Designing a minibinder against MjaVIP

The target was the putative type II restriction enzyme MjaVIP from Methanocaldococcus jannaschii.

Target sequence: MLHFGGFIMEINHISKILEKEREEYIRNKVEEYLKQGFSKDDAVNKANQSWRTYIGHRIQDVIYNLLKKFLKDSGLKVTTDKALNNRNLPEELDKVKRLIAINYGEYLFLPDADVIVYKVENNDIKIIAIISVKNSFRERRFETTYWKLKLKESPVTSHIKVFLATPDKDNEISYKCPNGKPKKMRIILEYELDGIYFLKEDFEETEKAKHFGKIVEDIIEISKKL

Starting minibinder: SEEEIREKVEELAKRAEEAKDPETVEKIVRRLAEIAEESKDPELVRKIVRELLEIAEKSRNPEMVLEILLILFLLLWESWYKREREE

Computed backbone of the complex, before any changes:
Amino acid sequence: MLHFGGFIMEINHISKILEKEREEYIRNKVEEYLKQGFSKDDAVNKANQSWRTYIGHRIQDVIYNLLKKFLKDSGLKVTTDKALNNRNLPEELDKVKRLIAINYGEYLFLPDADVIVYKVENNDIKIIAIISVKNSFRERRFETTYWKLKLKESPVTSHIKVFLATPDKDNEISYKCPNGKPKKMRIILEYELDGIYFLKEDFEETEKAKHFGKIVEDIIEISKKL
Amino acid sequence: SEEEIREKVEELAKRAEEAKDPETVEKIVRRLAEIAEESKDPELVRKIVRELLEIAEKSRNPEMVLEILLILFLLLWESWYKREREE
Repeated sequence: MLHFGGFIMEINHISKILEKEREEYIRNKVEEYLKQGFSKDDAVNKANQSWRTYIGHRIQDVIYNLLKKFLKDSGLKVTTDKALNNRNLPEELDKVKRLIAINYGEYLFLPDADVIVYKVENNDIKIIAIISVKNSFRERRFETTYWKLKLKESPVTSHIKVFLATPDKDNEISYKCPNGKPKKMRIILEYELDGIYFLKEDFEETEKAKHFGKIVEDIIEISKKL
Repeated sequence: SEEEIREKVEELAKRAEEAKDPETVEKIVRRLAEIAEESKDPELVRKIVRELLEIAEKSRNPEMVLEILLILFLLLWESWYKREREE
């Protein structure tokens, strides 16, 4: 019923409504921080940081629930880095946690993966992909590429696909520069990552840079090769 | 029946427009989402999407707006994904 293009148009409409409400959120938070004694400049900066955190968690929830729902019939399971940080993990999730942990000498750390897709075959767990969700690239611009590079360093994790999902509201990676060259950040992200999935209609589409609607199909196809 | 479900959707949308209580609006939003999720009628799903968008546009509560947008995103995505798989 909805064509793929029609679906993208509805997402773009939703994004415009969300931007309108962002302005109200910021205004209210600035008032709150001013009452706490912060200067105008500090209150604005804190309010913007608060919004980015808030919206980042909400978009992550959508992506988590979507993947969980649509991947279930393909025998794929989905978890989050938040779930893996719980102290009393079921054995299955404890195995997932150990399989994605990065070794820093005396210490083991989880990558900052928002959503993790895995499968279970004969009591063996195989991590398929991690998806990082970024609303903007003002902070931690290359965190996702860092985790891809760290995962590539070990033969036990080098197969894990690392995807970026983003609305790219500020158009930091969507379009080419006026001189026709892709932006530096887009070049690096597209080169290092296994895919970039845009939560908006208009951007420079490539083999690795796609509409978000393709992510489920791509994950399923990857899982069949493992 | 399909006609009864359409009449229920219209009743819920009217009640959401008239309600002043955020808790009441949230319950209505959840009920509309449930109807849309269970529906096999694409026109009904589109109608519910439009009603939820209208509720979101009128709301001054950022958390309510974001909740509605998350519901809308999931509903639109599910509808598109089911069509692609049936082909």

All structures and binding changes here came from computer predictions, and none was measured in the lab.

The first variant, N61D/F73W/L74M, came out level with the starting design, both faring poorly. It put a negative charge in a binder loop and exchanged two hydrophobic side chains on helix 4. Neither design could be placed reliably on the target, so the start remained the current lead.

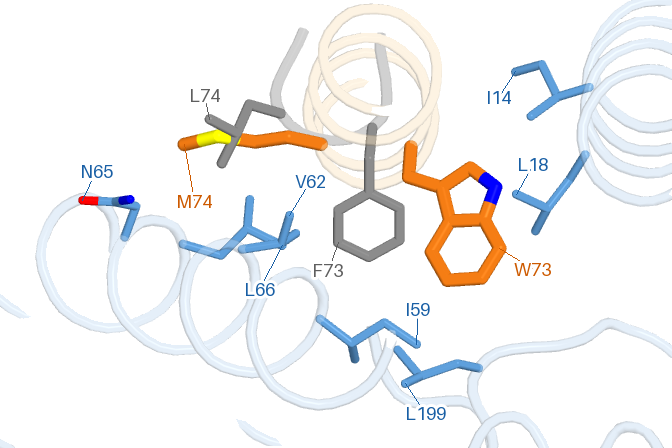
F73W and L74M near target I14, V62, L66 and L199, with old side chains in gray, new ones in orange and target residues in blue. In every panel, a dashed line is a polar contact in that particular model; the text goes by what most predictions agree on, which may be fewer bonds.

P42H/W77V did just as poorly in the prediction. It replaced a proline in helix 3 and shrank a bulky aromatic on helix 4 to a small branched side chain, with no dependable binding arrangement emerging.

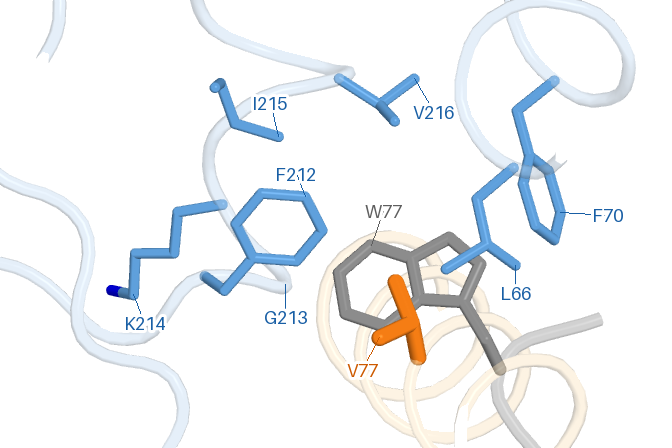
W77V beside target L66, F70, F212 and V216.

E54K/L74M also tied with the current lead. A reversed charge on helix 3 and a more flexible side chain on helix 4 left the binder's position uncertain.

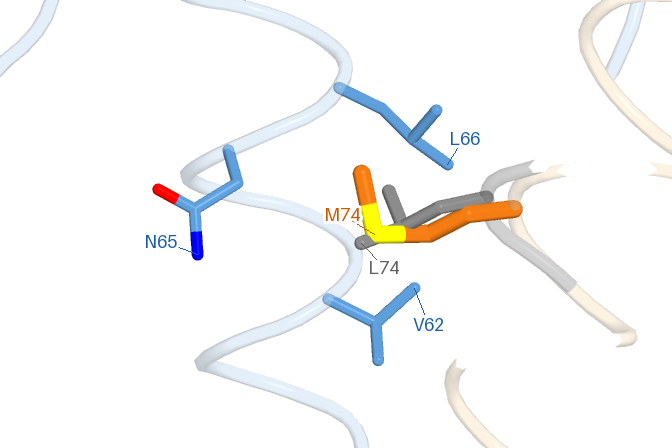
L74M beside target V62, N65 and L66.

With L66F/F73W, the prediction was again unchanged. Both edits added aromatic bulk to helix 4, but there were still no trustworthy contacts to interpret.

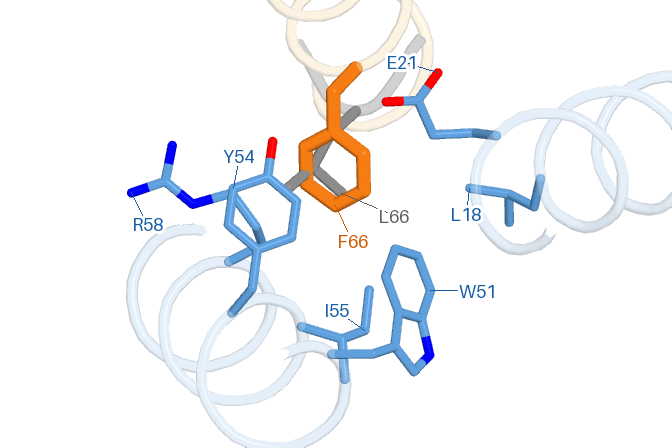
The binder's L66F edit among target L18, Y54, I55 and R58.

L66F/W77F/Y81R came out far ahead in the prediction and became the current lead. Helix 4 now had a definite place on the target. Binder F66 nestled against target L18, Y54, I55 and R58, while binder F77 occupied a hydrophobic patch formed by target L66, F70, F212, G213 and V216. One turn along, binder R81 lay against target V216 and E217 and formed a salt bridge with the latter.

Phenylalanine may fit that patch better than the larger tryptophan, and arginine offers a positive charge that tyrosine lacks. No single edit can take the credit, though, and L66F had already appeared without benefit alongside F73W.

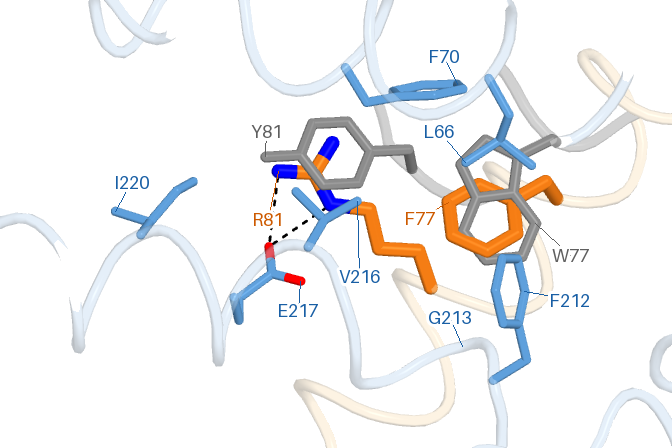
W77F and Y81R facing target L66, F70, F212, V216 and E217.

E54H/E63D/W80M finished about even with the current lead and was not kept. Binder position 54 lost a glancing contact with target H13, and the shorter acid at 63 preserved the salt bridge to target R58. Binder W80 had touched target F4, L199, H211, F212 and G213 and hydrogen bonded to E201. Methionine gave up that bond but still met target H211 and G213, along with H3, which suggests that a long nonpolar side chain could stand in here.

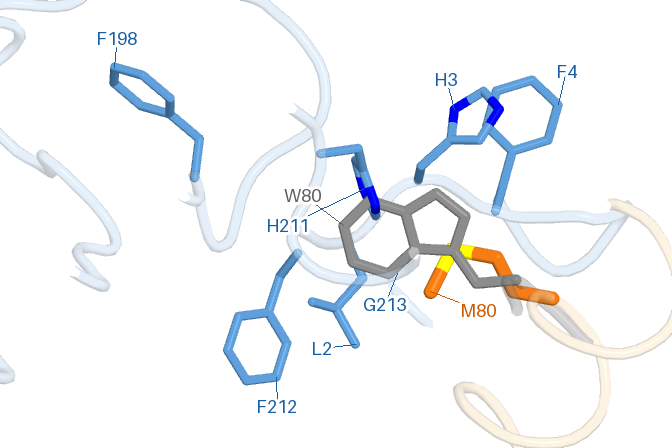
W80M near target H3, F4, H211 and G213.

V49I made little difference to the prediction and was set aside. On helix 3, the slightly larger isoleucine kept valine's contact with target E10 and also reached F7. Elsewhere, contacts were both gained and lost, including those of binder W80 with target L199 and H211, which disappeared. The shifts may have cancelled out.

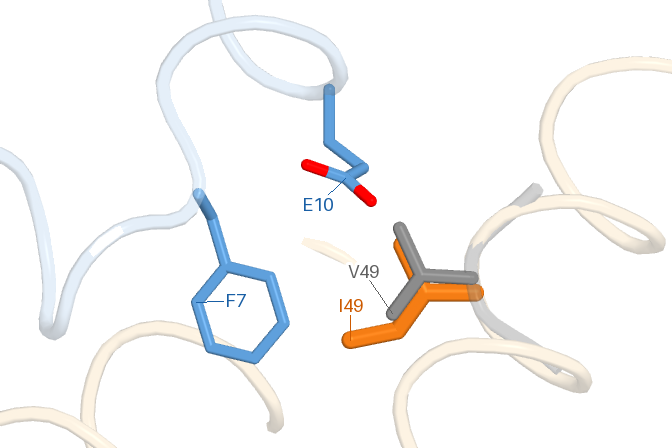
V49I next to target F7 and E10.

V49I/S59A/S79A came out ahead, and all three edits passed into the current lead. This time binder I49 touched only target E10, as valine had, and loop position 59 had no lasting contact before or after. On helix 4, S79 had only grazed target F7, whereas alanine rested against it. Binder F73 also picked up target I14.

Alanine favors helices and suits an aromatic neighbor better than polar serine, making S79A a plausible contributor. V49I alone had been neutral, but the two serine edits were never separated.

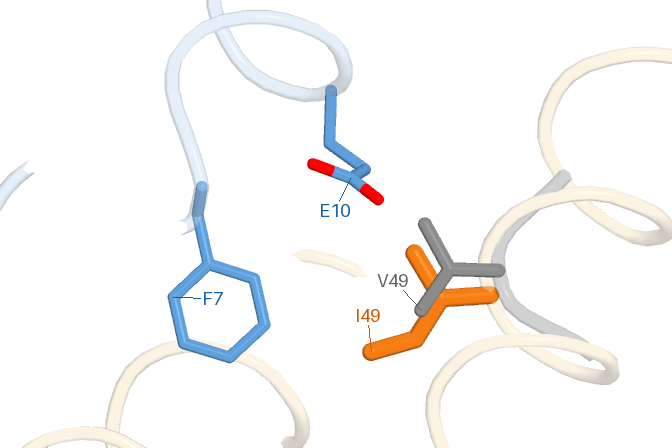
V49I, from V49I/S59A/S79A, with target F7 and E10.

R46Q/W80E fell far behind in the prediction, and the binder no longer had a reliable placement. In the current lead, binder R46 hydrogen bonded to the backbone of target G6, leaned on F7 and formed a salt bridge with E10. Binder W80 lay against target F4, G213 and K214. The variant removed the charge needed for that bridge and put an acid where a large ring had been. Either change, or both, could explain the loss.

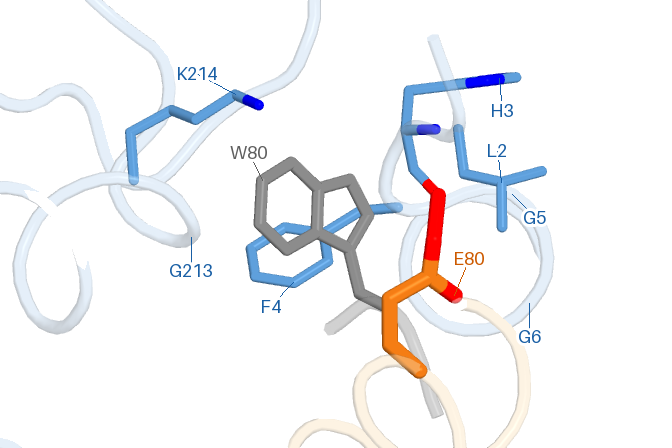
W80E near target F4, G213 and K214.

F73W alone left the prediction roughly where it was and was not adopted. The larger ring kept phenylalanine's contacts with target I14 and V62 and extended to L199. Binder P42 and R46 gained contacts near the target's N terminus, but binder E37, L70 and L74 lost theirs with target K69 or N65, perhaps trading one edge of the interface for another.

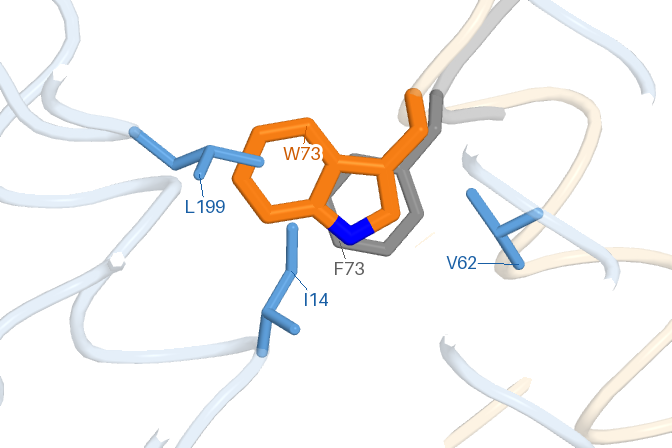
F73W among target I14, V62 and L199.

N61D/F73W/L74M, now applied to the current lead, edged slightly ahead and took its place. Loop position 61 made no consistent contact in either form. Binder W73 again added target L199, and position 74 shifted from target L66 and K69 to N65 and L66. Nearby, binder F77 gained target I215, while binder W80 gained target I11 and L199 and let go of F4.

Since F73W alone had been neutral, the small gain probably involved one of the other edits or the combination. These same edits had done nothing for the starting design, so their value apparently depended on an interface already being in place.

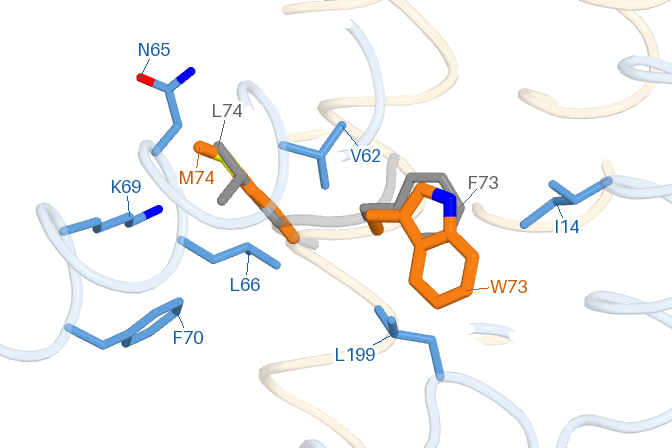
F73W and L74M with target I14, V62, N65, L66, K69 and L199.

E37Y drew about level, leaving the current lead unchanged. On helix 2, the glutamate's salt bridge to target K69 gave way to a tyrosine lying against the same lysine. A ring can pair with lysine's long hydrocarbon stem, which may have compensated, although other contacts shifted too and binder R50 lost its salt bridge to target E10.

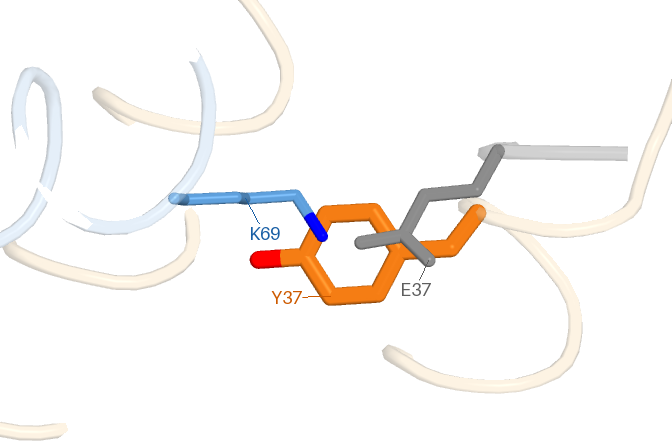
E37Y beside target K69.

For E26I/E54K/I71L, the prediction hardly moved, and the edits were dropped. Binder positions 26 and 71 had no persistent contact with either side chain, and position 54 lost only its faint touch on target H13. Such limited involvement probably explains why even a charge reversal mattered so little.

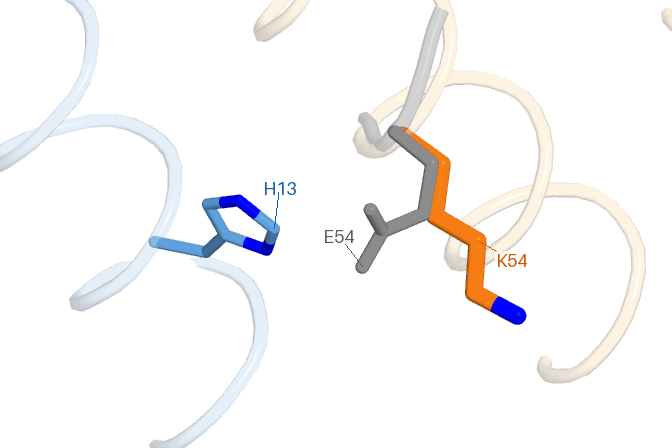
E54K near target H13.

W80Q came out behind the current lead in the prediction. The tryptophan had spanned target I11, L199, K200, E201, H211, F212 and G213, with a hydrogen bond to E201. Glutamine instead turned to target H3 and F4, hydrogen bonding to the H3 backbone. Binder F77 also lost target L66 and F212, and binder W73 lost target I14. This single edit suggests that a new hydrogen bond could not replace a broad nonpolar surface, consistent with methionine being tolerated earlier.

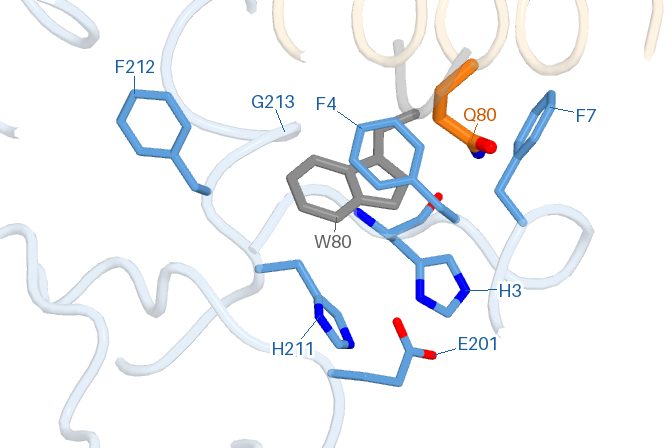
W80Q among target H3, F4, E201, H211 and F212.

The best design overall was therefore the lead carrying V49I/S59A/N61D/L66F/F73W/L74M/W77F/S79A/Y81R. It came out far ahead of the start, with a confidently predicted interface.

Final sequence: SEEEIREKVEELAKRAEEAKDPETVEKIVRRLAEIAEESKDPELVRKIIRELLEIAEKARDPEMVFEILLILWMLLFEAWRKREREE

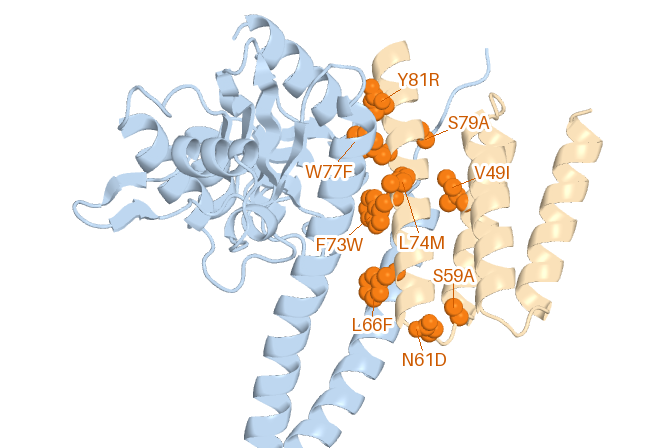
The whole final complex, with the target in pale blue, the binder in pale orange and side chains that differ from the start as orange spheres.

Against this target, the predictions favor a hydrophobic, aromatic-rich face on binder helix 4. That means F66 against target L18, Y54 and I55, F77 in the patch around target F70, F212 and V216, and phenylalanine or tryptophan at 73 against target I14 and V62. Position 80 appears to need a large, mostly nonpolar side chain near target H211 and G213. Methionine at 74, by target L66, and alanine at 79, by target F7, belonged to favorable combinations, though neither was tested alone.

Around that core, the favored design pairs opposite charges: binder R46 and R50 with target E10, binder E63 with target R58, binder R81 and R85 with target E217, binder R83 with target E201, and binder E84 with target K214. The predictions argue against glutamine at binder position 80, and strongly against an acid there combined with the loss of R46. They showed little to gain from the edits tried at peripheral binder positions 26, 54 and 71.